Client: A lone tryptophan stands out in the site I am studying on a lipocalin family protein from Fluviicola. My binder is an antibody Fv.

Target: MKFGFLALLVLITCSCKTKESTPYSSLQNTTWSWVSTTQDSTFYEDTASSSNSQVLTFIDYKNLEWKRNDSVFYTGLFVYHSKVSVLTGTHELIMDLTGIPDGYIIDRLVDTLWLREDIASGSKTYRYLKTN

Starting design: VH: DVQLQESGPSLVKPSQTLSLTCSVTGDSITKGEWSWIRKFPGNRLEYMGYVYNDGDTNYNPSLKSRISITRDTSKNQYYLDLNSVTTEDTATYYCANLLRDYWGQGTLVTVSA VL: DIVLTQSPATLSVTPGNSVSLSCRASQSVGNELHWYQQKSHESPRLLIKFTAILLSGIPSRFSGSGSGTDFTLSINSVETEDFGMYFCQQTGSSPITFGGGTKLEIK

Computed backbone of the complex, before any changes:
């Protein structure tokens, strides 16, 4: 059963432009407090307060917990890798969550994390600050 | 098409404040992180800091006592003030949005008596 | 501060040959290592983000690899337009820092 594999391996290698996720992401073992969410082309803004909070925890290299008002909203697996973004039309680092159909573009500086929904229009941007 | 343009004096005397303006067209400074970066003689780049859409700032600790980054959203401009300059502050100054890879053309500021 | 050490400081190459530029971090930056090109009298331009993600419009002869503390920018078959300065940058720890640069010049 080797004869199809060589040609398939060459085609897969030659055609693949995206990078797989790495196990050594600087996101793992980090905790992020939500600041605000805005939506493209609207005046929508939802902002953190003492009664309106979110915390995003990258527990390890593959497990994520997302709390809203101290209740777990999501727990599951994350993976990130390079692929062409629907929103930008260029390669981006995109996080995919198990069970959620659309990914998030990761925009990050040291103390800030922005997750932008990778959808063609009306994209929401979730903005976080690191709490360590 | 997004454009960033630095403006301000090219010569500043020691102990004065270096003040620069970045004018942004094609995108709103109310979104994203808007930075200042400088390049010294000898090609060393230094990140100075940024301001982002709610007015918060992040400064390089080496500059924290001397730097101020502010903005005027009605003019779509943001500003650098660097106090108490010395000849060691001679550099080409860039405004930039690092997340989007937007850069101004750079402006050389010389600090000289 | 995380110190990024680039080597060599200057790399002389004949067009058509391949080169590798090194960037070493004083402590781990995960995958948050980025590569910029700056040609004479131009602003820096991002080539590669997050170690290996090539920006749109950057030729495929550029590639990046590495993790943690040891990173490489590779250019296969250098072209005359590739000469200039190359800087690495980390965003894994505050403050953001740049490497000292590698000058790629014609041999």
């Amino acid at each position: 059963m080797k004869f199809g594999f060589l040609a398939l391996l060459v085609l897969i290698t030659c055609s693949c432009k995206t990078k797989e996720s790495t196990p050594y992401s600087s996101l793992q073992n980090t905790t992020w407090s939500w600041v605000s969410t805005t939506q493209d082309s609207t005046f929508y803004e939802d902002t953190a307060s003492s009664s309106n909070s979110q915390v995003l925890t990258f527990i390890d290299y593959k497990n994520l917990e997302w709390k809203r008002n101290d209740s777990v909203f999501y727990t599951g697996l994350f993976v990130y890798h390079s692929k062409v973004s629907v929103l930008t039309g260029t390669h981006e680092l995109i996080m995919d969550l198990t069970g959620i159909p659309d990914g998030y573009i990761i925009d990050r500086l040291v103390d800030t994390l922005w997750l932008r929904e990778d959808i063609a229009s009306g994209s929401k941007t979730y903005r976080y600050l690191k709490t360590n | 098409d997004v454009q960033l343009q630095e403006s301000g004096p090219s010569l500043v005397k020691p102990s004065q404040t270096l003040s620069l303006t970045c004018s942004v067209t094609g995108d709103s400074i109310t979104k994203g992180e808007w930075s200042w970066i400088r390049k010294f003689p000898g090609n060393r780049l230094e990140y100075m800091g940024y301001v982002y859409n709610d007015g918060d700032t992040n400064y390089n600790p080496s500059l924290k006592s001397r730097i101020s980054i502010t903005r005027d959203t009605s003019k779509n401009q943001y500003y650098l003030d660097l106090n108490s300059v010395t000849t060691e502050d001679t550099a080409t100054y860039y405004c930039a949005n690092l997340l989007r890879d937007y850069w101004g053309q750079g402006t050389l500021v010389t600090v000289s008596a | 501060d995380i110190v990024l050490t680039q080597s060599p400081a200057t790399l002389s190459v004949t067009p058509g040959n391949s080169v590798s530029l090194s960037c070493r971090a004083s402590q781990s930056v995960g995958n948050e290592l980025h590569w910029y090109q700056q040609k004479s009298h131009e602003s820096p331009r991002l080539l590669i983000k997050f170690t290996a993600i090539l920006l749109s419009g950057i030729p495929s002869r550029f590639s990046g690899s590495g993790s943690g503390t040891d990173f490489t920018l590779s250019i296969n078959s250098v072209e005359t337009e590739d000469f200039g300065m190359y800087f690495c940058q980390q965003t894994g720890s505050s403050p953001i820092t740049f490497g000292g640069g590698t000058k790629l010049e014609i041999k």

Consultant: Every structure and binding verdict here comes from computation, with nothing measured. Numbering is sequential along each chain. Binder residues carry VH or VL; the rest, like that tryptophan, Trp114, are the target's.

Client: In the model, does VL Glu32→Asp + VL Leu54→Val tighten or loosen the complex?

Consultant: It tightens the modelled complex greatly and becomes the best design so far. The shorter acid in CDR-L1 keeps its Arg108 salt bridge and Ser26 hydrogen bond, and adds packing and a hydrogen bond with Tyr24. VL position 54 only grazes His91 either way, so the aspartate is the likelier cause, though it is not isolated.

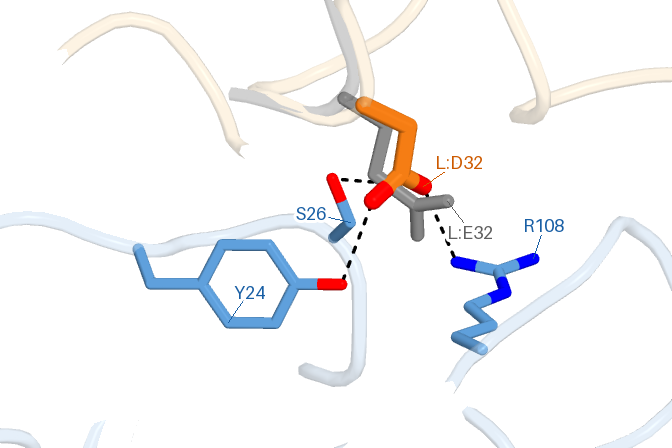
VL Glu32→Asp beside Tyr24, Ser26 and Arg108, with the old side chain gray, the new orange and target residues blue. Dashes in these pictures mark polar contacts in a single prediction; some don't hold up in repeat predictions, and the text doesn't count them.

Client: Does VH Tyr50→Phe + VL Ile53→Thr weaken or strengthen that design's grip?

Consultant: It weakens the predicted grip sharply, leaving no reliable pose. VH Tyr50 lay against Leu109, and VL Ile53 against Ser82, His91, Glu92 and Leu93. Losing either the tyrosine's hydroxyl or the isoleucine's nonpolar bulk could be responsible.

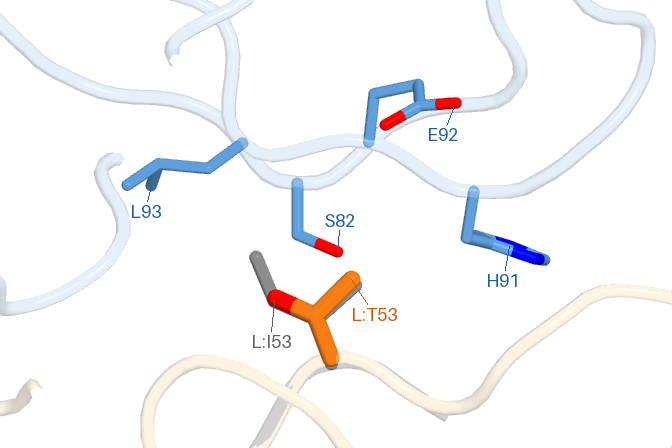
VL Ile53→Thr laid onto the earlier pose, near Ser82, His91, Glu92 and Leu93.

Client: Tell me whether VH Gly32→Leu + VL Asn31→Asp affects binding.

Consultant: It seems to: predicted binding improves, and both mutations carry forward. The CDR-H1 leucine rests on Trp114, which glycine hardly reached, plausibly burying more nonpolar surface. The aspartate preserves asparagine's Tyr24 packing and hydrogen bonds to Ser25 and Ser26. VH Asp54 also gains a salt bridge with Arg127.

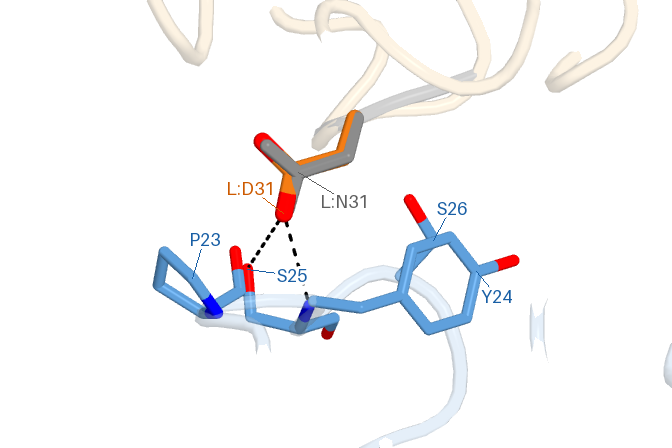
VL Asn31→Asp alongside Pro23, Tyr24, Ser25 and Ser26.

Client: Can VH Tyr50→Leu + VL Asp31→Phe out-bind the best design so far?

Consultant: No, it is predicted to fall far short. Leucine only brushes Leu109, where tyrosine packed. Phenylalanine reaches Thr22 and Leu93 but gives up the hydrogen bonds to both serines, probably a poor trade on this polar loop.

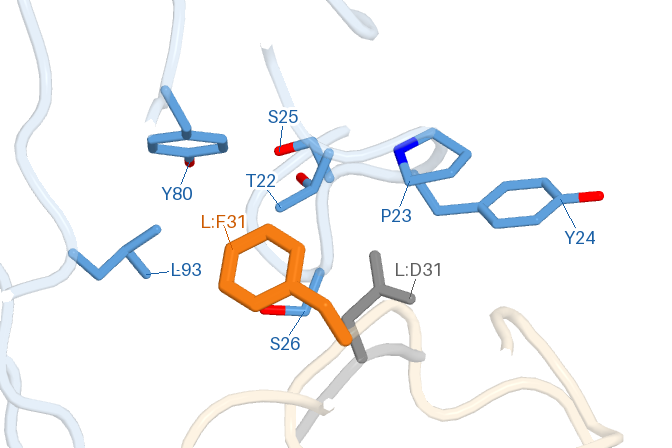
VL Asp31→Phe with Thr22, Tyr24, Ser25, Ser26 and Leu93.

Client: I need at least a match for the best design so far. Does VL Asp32→Leu + VL Leu55→Lys clear that bar?

Consultant: No, it misses badly in the prediction, with no dependable pose. VL Leu55 merely skimmed Thr90, so I suspect the lost aspartate: leucine can neither pair with Arg108 nor hydrogen-bond to Tyr24 and Ser26.

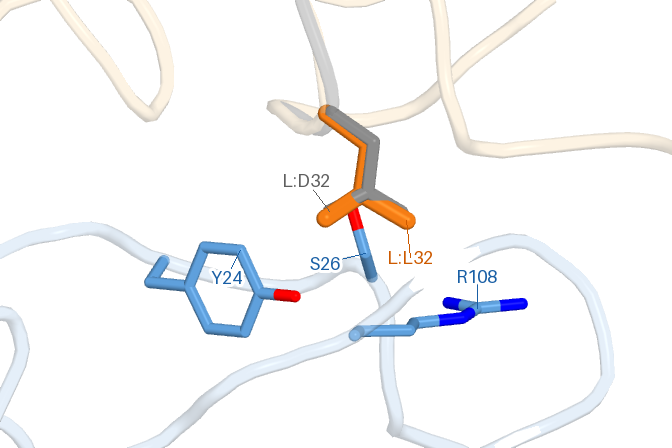
VL Asp32→Leu superimposed on the earlier pose, beside Tyr24, Ser26 and Arg108.

Client: Is the complex tighter or looser with VL Gly92→Ser + VL Ser94→Arg?

Consultant: Looser, in the model. Both original CDR-L3 residues made only glancing contact, as does the new serine. Arginine adds packing on Val110 and a salt bridge with Asp111, so the contacts do not explain the decline.

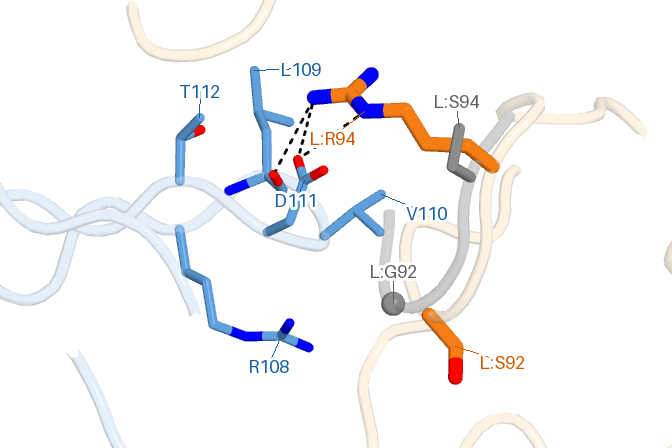
VL Gly92→Ser + VL Ser94→Arg near Arg108, Val110 and Asp111.

Client: Would VH Leu99→Asp + VL Phe50→Ser strengthen or weaken the grip?

Consultant: Weaken it severely, by prediction, and no convincing pose emerges. VH Leu99 in CDR-H3 lay against Asp107, Leu109 and Trp114, while VL Phe50 covered Tyr24 and Leu93. Small polar replacements probably strip both patches, and the new acid may repel Asp107.

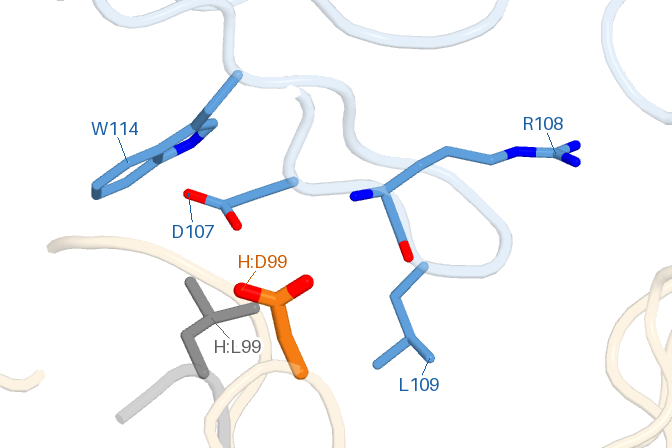
VH Leu99→Asp with Asp107, Arg108, Leu109 and Trp114.

Client: Does VH Leu99→Ala alone affect binding?

Consultant: It appears to: computed binding weakens greatly. Alanine still meets Asp107 but loses Leu109 and Trp114, and new contacts from VH Glu33 do not compensate. This single mutation suggests the position needs nonpolar bulk.

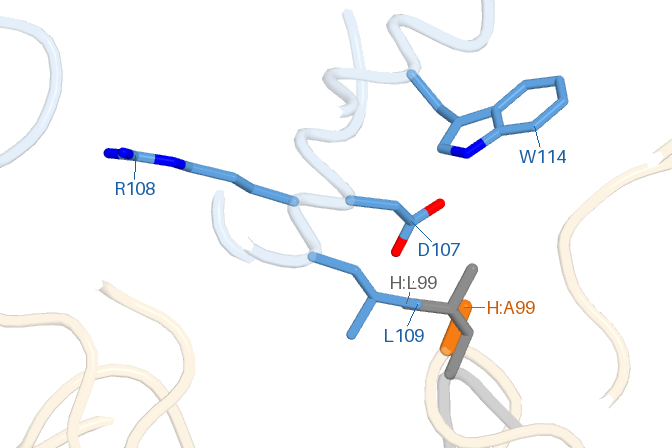
VH Leu99→Ala with Asp107, Arg108, Leu109 and Trp114.

Client: Can VH Asp54→Thr + VL Leu55→Ile beat the best design so far?

Consultant: No, its predicted binding is weaker. Neutral threonine in CDR-H2 drops the Arg127 salt bridge and finds no lasting contact, which may be the cost. Isoleucine, like leucine, scarcely reaches Thr90.

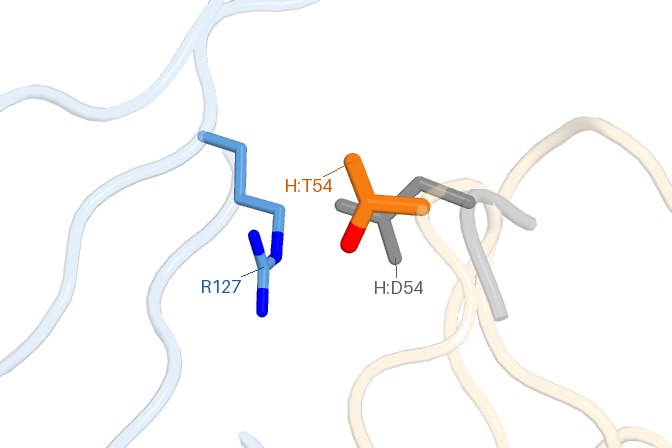
VH Asp54→Thr near Arg127.

Client: Does VL Asp31→Trp + VL Ser56→Pro at least match the best design so far?

Consultant: No, it falls well below in the model. Tryptophan packs against Thr22 and Tyr24 and bonds to Thr22's backbone, but abandons both serines. Proline, lacking a hydroxyl and a backbone NH, loses VL Ser56's hydrogen bonds to Thr90 and His91. Either loss could matter.

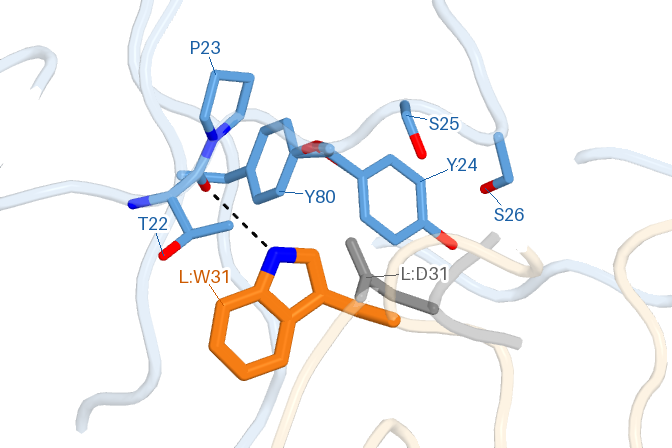
VL Asp31→Trp with Thr22, Tyr24, Ser25 and Ser26.

Client: Does VH Leu98→Pro tighten or loosen the complex?

Consultant: It tightens the modelled complex and is kept. Leucine only grazed Leu109 and proline makes no persistent contact, so the benefit may come from reshaping CDR-H3. VH Arg100 gains a salt bridge with Asp107, VH Asn53 meets Trp114 and VL Ile96 meets Leu109. The Arg127 salt bridge disappears, so it is evidently dispensable here.

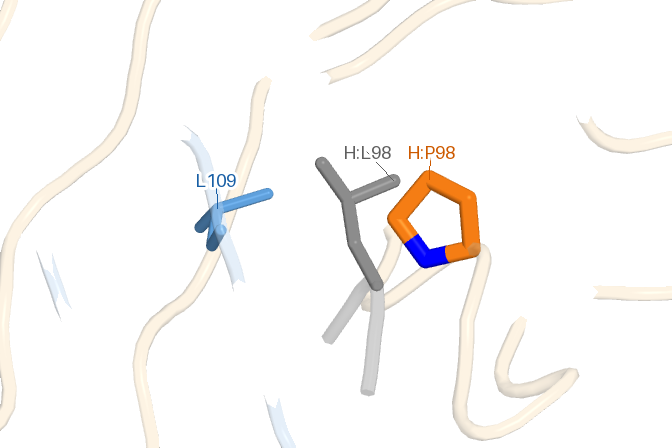
VH Leu98→Pro near Leu109.

Client: What does VL Asp32→Arg + VL Ile96→Arg do to the grip?

Consultant: It weakens the predicted grip drastically, with no trustworthy pose. One arginine replaces Arg108's acidic partner with a like charge. The other puts charge where isoleucine nestled against Leu109 and Val110. Both are plausible causes.

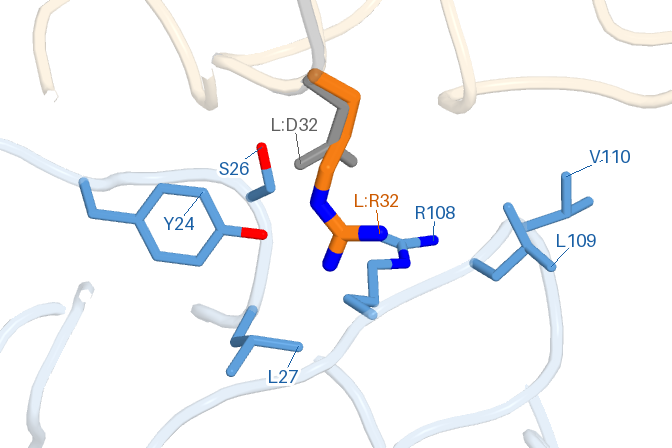
VL Asp32→Arg overlaid on the earlier pose, near Tyr24, Ser26 and Arg108.

Client: Tell me whether VH Asn53→Tyr + VL Ala52→Leu changes binding.

Consultant: It seems to: modelled binding improves, making this the best design so far. Tyrosine keeps asparagine's Trp114 contact, adds packing on Arg127 and hydrogen-bonds to Ser36. Leucine in CDR-L2 reaches Thr22 and Pro23, where alanine had no stable contact. Both appear to extend the interface, so neither gets sole credit.

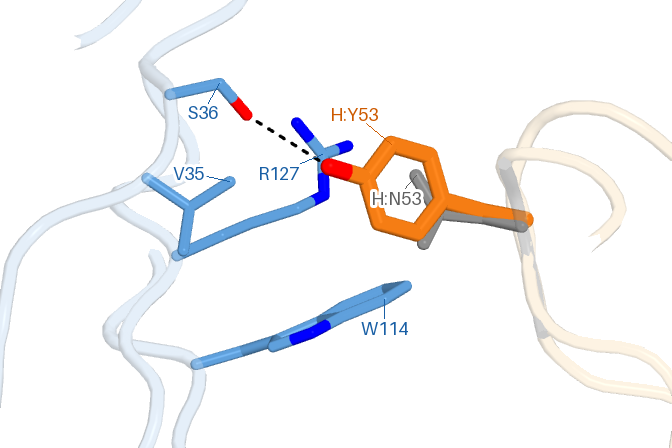
VH Asn53→Tyr among Val35, Ser36, Trp114 and Arg127.

Client: Can VL Asp32→Phe + VL Phe50→Val out-bind that design?

Consultant: No, it is predicted to trail far behind, without a credible pose. Phenylalanine cannot supply aspartate's salt bridge or hydrogen bonds, and valine is probably too short to span Tyr24, Leu93 and Arg108 as VL Phe50 did.

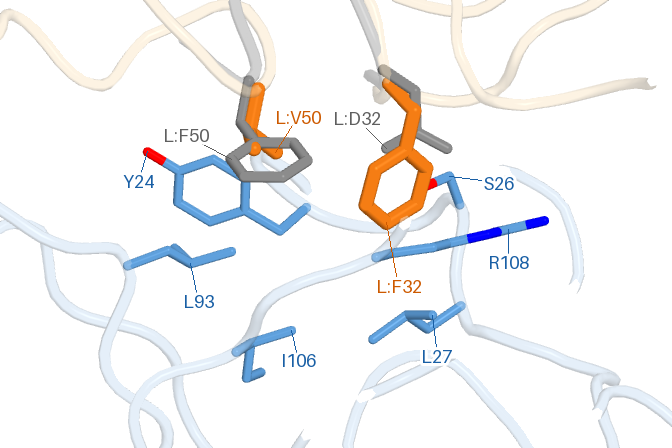
VL Asp32→Phe + VL Phe50→Val with Tyr24, Ser26, Leu93 and Arg108.

Client: Is VL Phe50→Tyr + VL Ile96→Ala at least as good as the best design so far?

Consultant: No, it is far worse in the prediction. Tyrosine retains the ring's contacts and adds a hydrogen bond to Arg108's backbone. Alanine loses Leu109 and hardly reaches Val110, making it the likelier culprit, though the hydroxyl could also carry a cost.

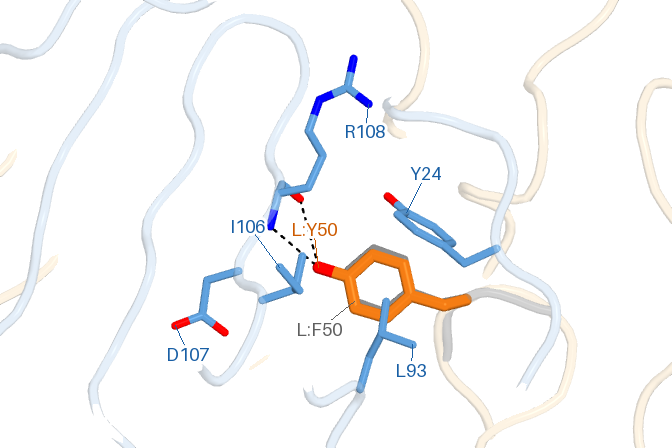
VL Phe50→Tyr with Tyr24, Leu93 and Arg108.

Client: Which design is best overall?

Consultant: The one carrying VH Gly32→Leu + VH Asn53→Tyr + VH Leu98→Pro + VL Asn31→Asp + VL Glu32→Asp + VL Ala52→Leu + VL Leu54→Val. Its interface is confidently modelled, and its predicted binding far exceeds the starting design's.

Final design: VH: DVQLQESGPSLVKPSQTLSLTCSVTGDSITKLEWSWIRKFPGNRLEYMGYVYYDGDTNYNPSLKSRISITRDTSKNQYYLDLNSVTTEDTATYYCANPLRDYWGQGTLVTVSA VL: DIVLTQSPATLSVTPGNSVSLSCRASQSVGDDLHWYQQKSHESPRLLIKFTLIVLSGIPSRFSGSGSGTDFTLSINSVETEDFGMYFCQQTGSSPITFGGGTKLEIK

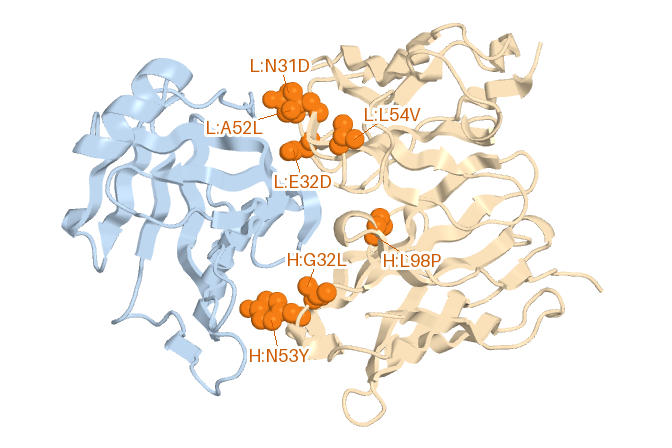
The whole final complex, target pale blue and binder pale orange, with side chains that differ from the start as orange spheres.

Client: What does this target want from a binder?

Consultant: The predictions favor short polar side chains along the Tyr24–Ser26 loop: VL Asp31 for the serines, and VL Asp32, which also pairs with Arg108. VL Ser56 hydrogen-bonds to Thr90 and His91, while VL Lys49 and VH Arg100 meet the acids Glu92 and Asp107.

Elsewhere they favor substantial nonpolar or aromatic side chains: VH Leu32 and VH Tyr53 on Trp114, VH Tyr50 and VL Ile96 on Leu109, VL Phe50 and VL Ile53 on Leu93, and VL Leu52 by Pro23. In CDR-H3 they favor VH Pro98 and VH Leu99, although that leucine's packing is no longer evident in the final model.

They argue against large aromatics at VL 31, nonpolar or positive residues at VL 32, and shrinking or charging the packing residues. Most of those lessons rest on paired mutations, so individual effects remain inferences.